# Mutational analysis of a minibinder against a MarR family regulator

The target was a DNA-binding transcriptional regulator of the MarR family from Sphingobacteriaceae.

Target sequence: MIEDKIIRIRSFNRYYTSVIGLLDKQYLNSEFSLTEARIMYELNHHPDGMTAKAIIELLDLDKGYLSRMLQSFEKRKLIEKRQSAYDKRSFYLHLSQKGSAEFSKLNNASVQQLTELLASFTEKEVNELTGHMDAIRNILEKSATKKHD

Starting binder sequence: GSLTHDEFVDRMLDENRHRLKKLERANRKAKAAGTNLNPEEADAGVAEARALFDEAEAKFKAGEHVPREEVYSIHSYIMRVMVDFFN

Modelled complex:
Amino acid sequence: MIEDKIIRIRSFNRYYTSVIGLLDKQYLNSEFSLTEARIMYELNHHPDGMTAKAIIELLDLDKGYLSRMLQSFEKRKLIEKRQSAYDKRSFYLHLSQKGSAEFSKLNNASVQQLTELLASFTEKEVNELTGHMDAIRNILEKSATKKHD
Amino acid sequence: GSLTHDEFVDRMLDENRHRLKKLERANRKAKAAGTNLNPEEADAGVAEARALFDEAEAKFKAGEHVPREEVYSIHSYIMRVMVDFFN
Repeated sequence: MIEDKIIRIRSFNRYYTSVIGLLDKQYLNSEFSLTEARIMYELNHHPDGMTAKAIIELLDLDKGYLSRMLQSFEKRKLIEKRQSAYDKRSFYLHLSQKGSAEFSKLNNASVQQLTELLASFTEKEVNELTGHMDAIRNILEKSATKKHD
Repeated sequence: GSLTHDEFVDRMLDENRHRLKKLERANRKAKAAGTNLNPEEADAGVAEARALFDEAEAKFKAGEHVPREEVYSIHSYIMRVMVDFFN
């Protein structure tokens, strides 16, 4: 029944967050919080820029909290603002050259951590793992974007 | 420029505050909907998360040194409670 499946999904989520080290002190010892790192990731993957509104909606952030974080990023010269051609009161946020370099360091550390995790698995096991992750993502993305058909 | 230690702690406390508020909201919503599987344990976890954060914030505001490890531990605890009870 659906209740049994919900229990299994929640159990997996608890296990998986432990496995990927979301609570790992090594990841949290970086110069950036998890939220800061996620914003840098999103900006890196949106080279045309993102508005603060888009970030809030994507990450479900409090507006005041994001505003303070972005002020910190500007002070640290990690982001640049460019005025929107479509709404002069809106700014598109971009990683600066320094911001991109800092993100590359975070990204490289993450890749190294995953490489070490996967080193204990065979190629076949890694292929199976990523195949199942792709399947999970495909199912969940359909639900997230699906409207009333 | 690089953040000083206190500037870094301030940023981390701000993130902890944000995440703690989301955790508290999730608990209130679960209680109102009657969907919390372990409501007493969830309440206790949320209350402990608030207590840890309030203590660290009070020390910081008093000018006491707050180690990076303490703000990391609070963040980790908040996230653990969220995963354990509200995922």

All structures and effects on binding described here were computed rather than measured.

## 1. R19Y

R19Y, in binder helix 1, improved the modelled interface and gave the new working design. Tyrosine retained the arginine's hydrogen bond to target Thr35, suggesting that this contact needed no positive charge. Elsewhere, binder helix 3 gained contacts with target Lys25 and Gln26 while helix 1 lost some, so the benefit may have been indirect.

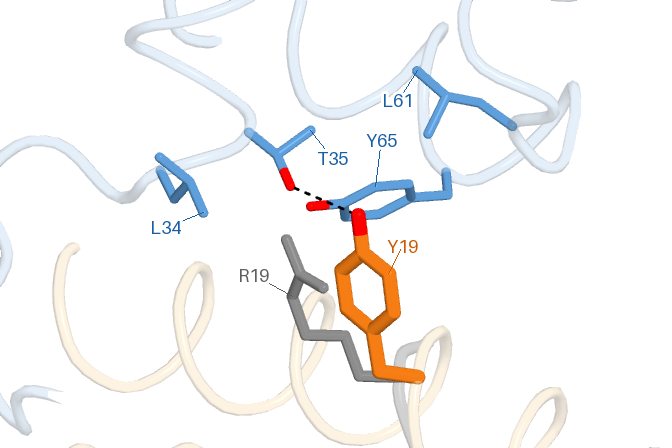
R19Y beside target Leu34, Thr35, Leu61 and Tyr65, with the old side chain gray, the new one orange and target residues blue. Only one of the repeated predictions is pictured each time, with dashes for its possible hydrogen bonds; the text counts only contacts that most of the models share.

## 2. R11Q/Y19T/L37M

R11Q/Y19T/L37M was expected to hurt binding and was not kept. Binder Gln11 gained hydrogen bonds to target Glu36 and Ser72, but the short Thr19 no longer reached target Thr35, and binder Lys22 lost its salt bridge to target Asp60. Binder loop residue 37 remained peripheral. The losses may have outweighed the gains.

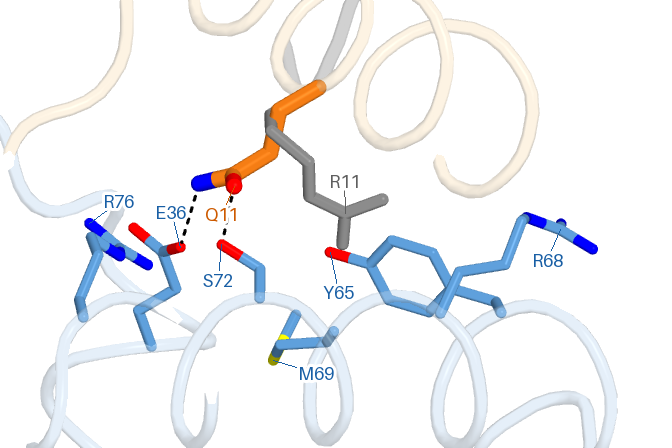
R11Q near target Glu36, Arg68 and Ser72.

## 3. G1E/R11P/D14T

G1E/R11P/D14T was predicted to be severely damaging and was discarded. The binder could not be placed reliably on the target. Proline may have disrupted helix 1, and threonine lacked the charge that had paired binder Asp14 with target Arg68, but the individual effects could not be separated.

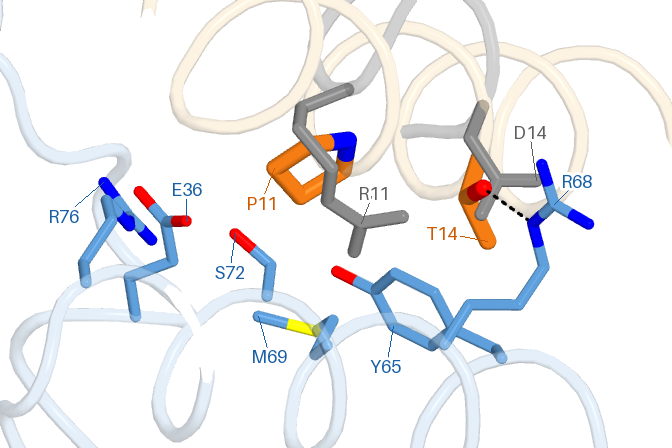
R11P and D14T with target Glu36, Tyr65, Arg68 and Ser72.

## 4. Y72N

Y72N, in binder helix 3, was predicted to be tolerated, without a gain, and was not adopted. Asparagine gave up the tyrosine's contacts with target Lys25 and Gln26, and binder Arg68 lost its salt bridge to target Glu31. A new hydrogen bond from binder Glu15 to target Tyr65 may have compensated.

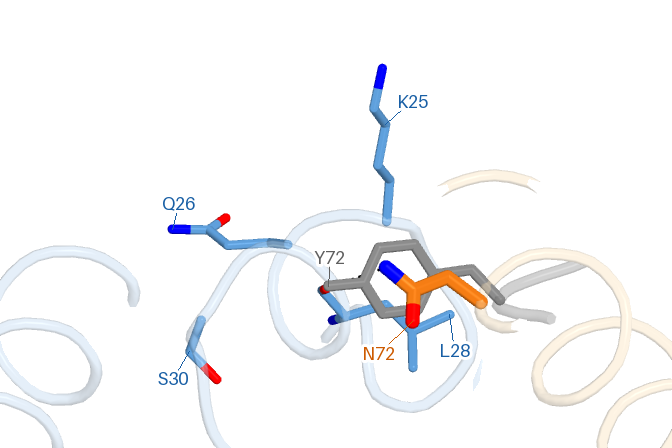
Y72N near target Lys25, Gln26, Leu28 and Ser30.

## 5. H75F

H75F was predicted to be advantageous and joined R19Y in the working design. In binder helix 3, histidine had made no persistent target contact, whereas phenylalanine rested against target Leu34. A nonpolar ring probably suited that leucine better, although several other contacts also rearranged.

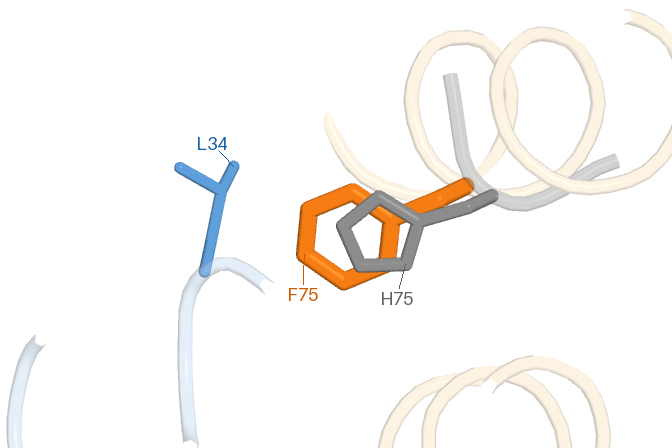
H75F beside target Leu34.

## 6. K29R

K29R left the modelled interface essentially unchanged and was not retained. Neither basic side chain engaged the target consistently from this part of binder helix 1.

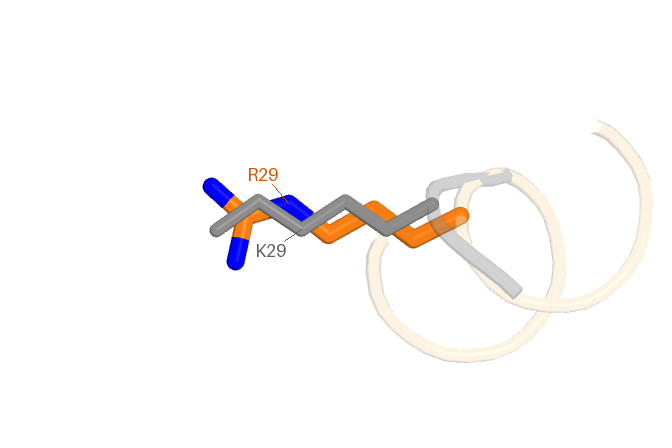
K29R, with no target residue near enough to be shown.

## 7. L3F/R11K/L37M

With L3F/R11K/L37M the modelled interface deteriorated, and the design was set aside. Binder loop residue 3 still lay against target Arg76, and Met37 made no lasting contact. Binder Lys11 preserved the salt bridge that Arg11 now formed with target Glu36, but sat near the like charge of target Arg76 instead of target Arg68. These contacts did not clearly explain the decline.

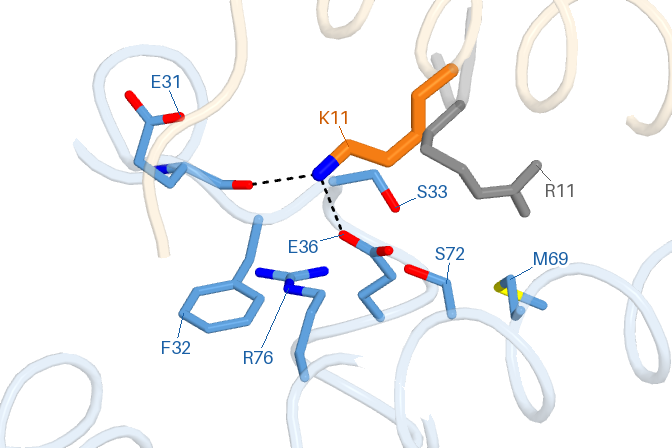
R11K among target Glu31, Glu36 and Arg76.

## 8. H18N

H18N was expected to hurt binding greatly and was rejected. In binder helix 1, histidine had nestled against target Leu61, Asp62 and Tyr65. Asparagine kept the tyrosine contact and hydrogen-bonded to the target Asp62 backbone, which apparently could not replace the ring's broader packing.

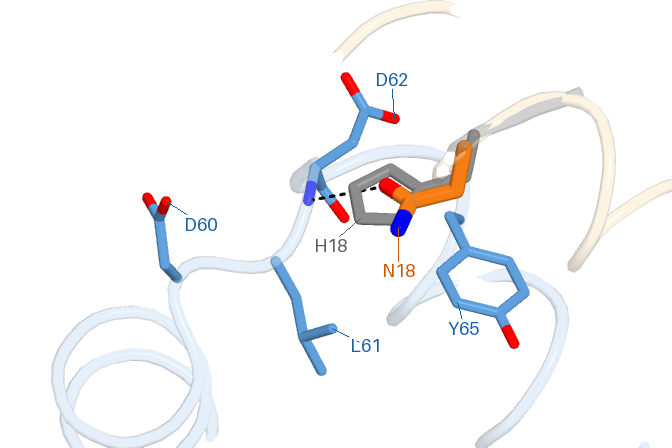
H18N facing target Leu61, Asp62 and Tyr65.

## 9. R11S

R11S was predicted to be damaging and was not kept. Serine only grazed target Glu36, with which the arginine had formed a salt bridge. That pairing seemed to be worth more than relief from the nearby positive charge of target Arg68.

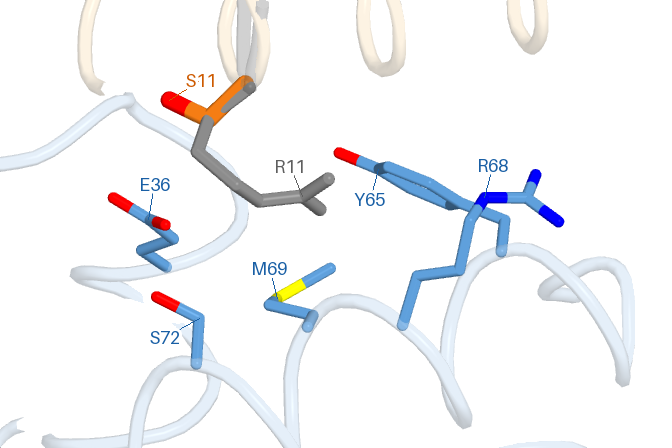
R11S near target Glu36 and Arg68.

## 10. D14N

The modelled interface deteriorated sharply with D14N, which was discarded. The neutral amide still touched target Tyr65 and Arg68 but lost the salt bridge to the latter. The binder shifted, and its Asp10 paired with that arginine instead. Because the two side chains are similar in size, charge at position 14 was probably decisive.

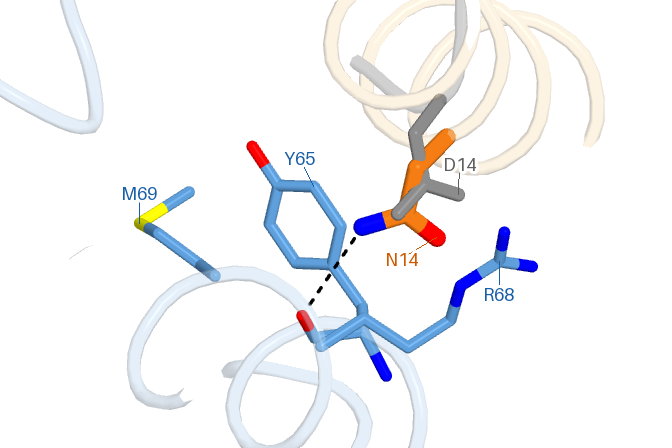
D14N beside target Tyr65, Arg68 and Met69.

## 11. E15L

E15L was predicted to be highly damaging and was dropped. Binder Glu15 had hydrogen-bonded to target Ser33 and to the side chain and backbone of target Thr35. Leucine merely leaned on the serine, presumably leaving this polar site unsatisfied.

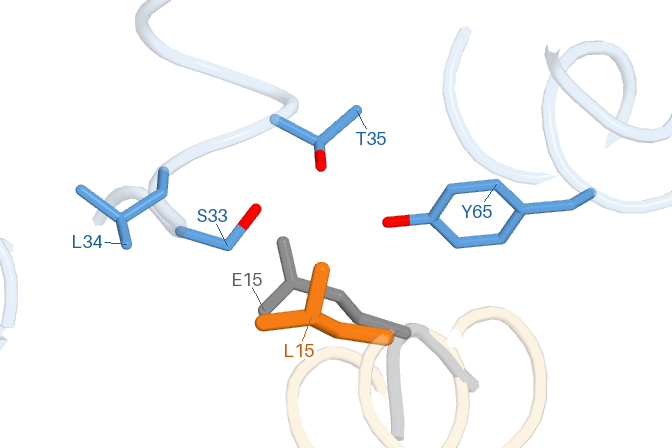
E15L facing target Ser33, Thr35 and Tyr65.

## 12. R11D/E15K/K22Y

R11D/E15K/K22Y was expected to hurt severely and was rejected. No reliable binding arrangement emerged. The mutations reversed the charge facing target Glu36, removed the carboxylate bonded to target Ser33 and Thr35, and eliminated the basic partner of target Asp60. Any of these could have contributed.

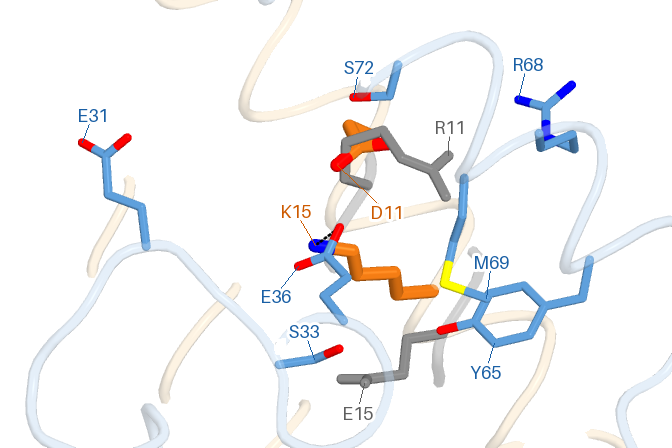
E15K and R11D with target Ser33, Glu36, Tyr65 and Arg68.

## 13. D14E

D14E made the modelled interface deteriorate, though less than D14N, and was not adopted. Glutamate maintained both the salt bridge to target Arg68 and the contact with target Tyr65. No lost contact accounted for the result, but the longer side chain may have fitted less comfortably.

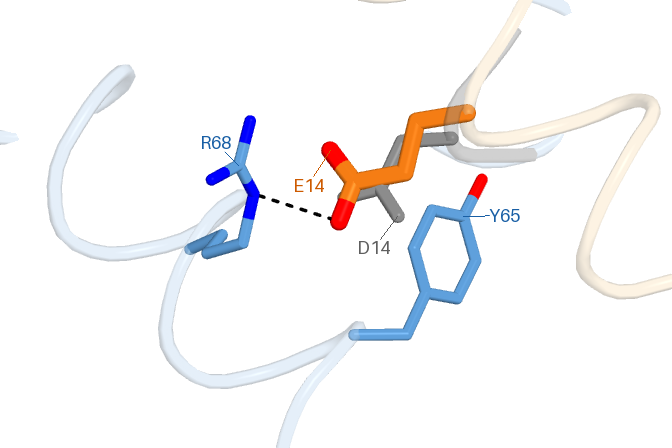
D14E beside target Tyr65 and Arg68.

## 14. R11F

R11F was predicted to be strongly damaging and was discarded. Phenylalanine exchanged the salt bridge to target Glu36 for contact with target Ser72. Serine had lost the same bridge at less cost, suggesting that a bulky nonpolar ring was an added liability in these charged surroundings.

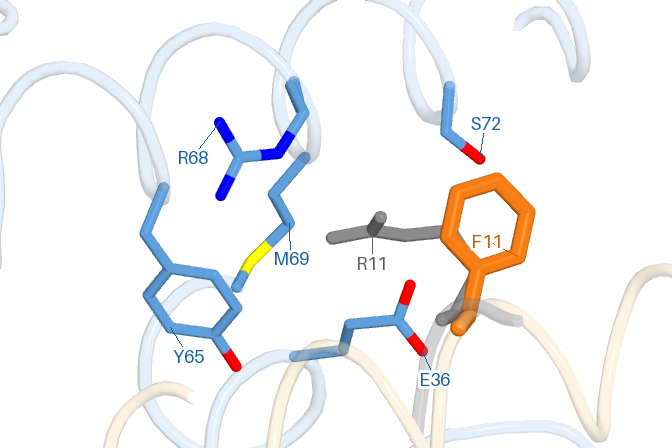
R11F among target Glu36, Arg68 and Ser72.

## 15. H18Y

H18Y was expected to hurt, though less than H18N, and was not kept. Tyrosine stayed against target Asp62 and Tyr65 and bonded to the former's backbone but, like asparagine, lost target Leu61. Binder Lys22 also disengaged from target Asp60. The larger ring seemed only a partial substitute for histidine.

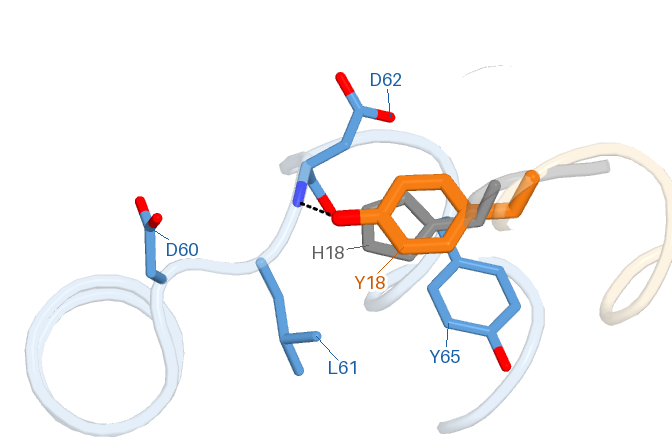
H18Y near target Asp60, Leu61, Asp62 and Tyr65.

## 16. S2H

S2H was predicted to be tolerated but brought no advantage, so the working design stood. In the binder's N-terminal loop, both serine and histidine hydrogen-bonded to target Glu31, consistent with an even exchange.

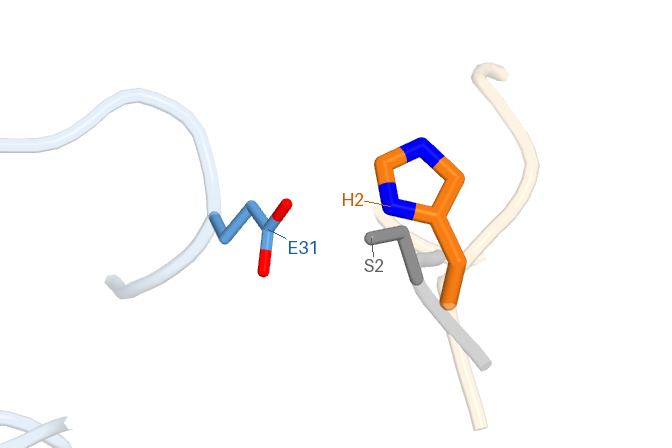
S2H beside target Glu31.

## 17. M12I/Y72N/F85E

With M12I/Y72N/F85E the modelled interface improved, and all three mutations entered the working design. Binder Ile12 contacted target Ser33, which methionine had ceased to do. Binder Asn72 lost the tyrosine's contact with target Tyr27 but stayed against target Leu28 and hydrogen-bonded to its backbone. Binder Glu85 replaced an unengaged phenylalanine and brushed the oppositely charged target Arg10, while the binder Asp84 backbone gained a hydrogen bond to target Arg14. Y72N alone had been neutral in an earlier background, and no single mutation could be credited.

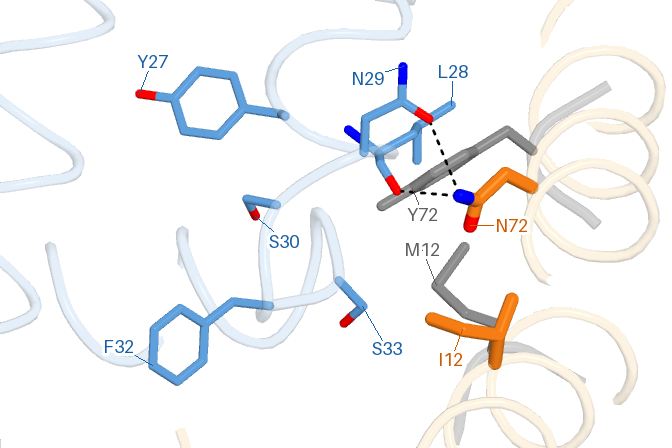
Y72N and M12I with target Tyr27, Leu28 and Ser33.

## 18. E15D/R80A/D84F

E15D/R80A/D84F was predicted to be very damaging and was rejected. The shorter binder Asp15 bonded to target Ser33 and Tyr65 but no longer to target Thr35. In binder helix 3, residue 80 stayed marginal, while Phe84 lay against target Arg14 and switched its backbone hydrogen bond to target Arg10. Binder Ile12, Val83 and Asn87 also lost contacts. The loss of target Thr35 echoed E15L, although its effect was not isolated here.

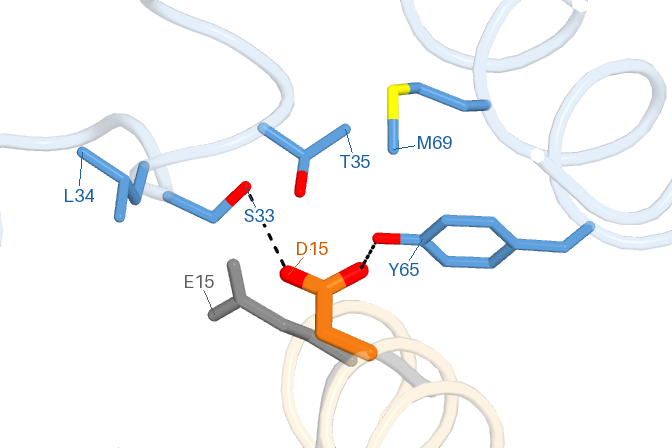
E15D facing target Ser33, Thr35 and Tyr65.

## Final design and target preferences

Design 17, carrying M12I/R19Y/Y72N/H75F/F85E, was the best overall. Its interface was modelled with confidence and was greatly improved over the start.

Final binder sequence: GSLTHDEFVDRILDENRHYLKKLERANRKAKAAGTNLNPEEADAGVAEARALFDEAEAKFKAGEHVPREEVNSIFSYIMRVMVDEFN

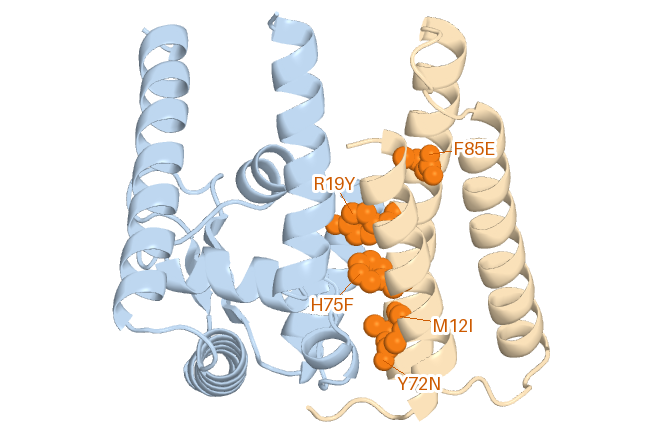
The final complex, with the target pale blue, the binder pale orange and side chains that differ from the start as orange spheres.

The predictions favored a closely fitted polar face on binder helix 1. This meant arginine at 11 for target Glu36, a short acid at 14 for target Arg68, glutamate at 15 for target Ser33 and Thr35, and histidine at 18 against target Leu61, Asp62 and Tyr65. Tyrosine was preferred at 19, beside target Thr35. Binder Lys22 paired with target Asp60, although it was never mutated alone.

On binder helix 3, the predictions favored a nonpolar ring at 75 against target Leu34. Binder Ile12, Asn72 and Glu85 were advantageous as a set, while the mutations at 2 and 29 made little difference. The changes predicted to be most worth avoiding were removing the charge at binder position 14, placing hydrophobic residues at 11 or 15, and shrinking the ring at 18 to an amide.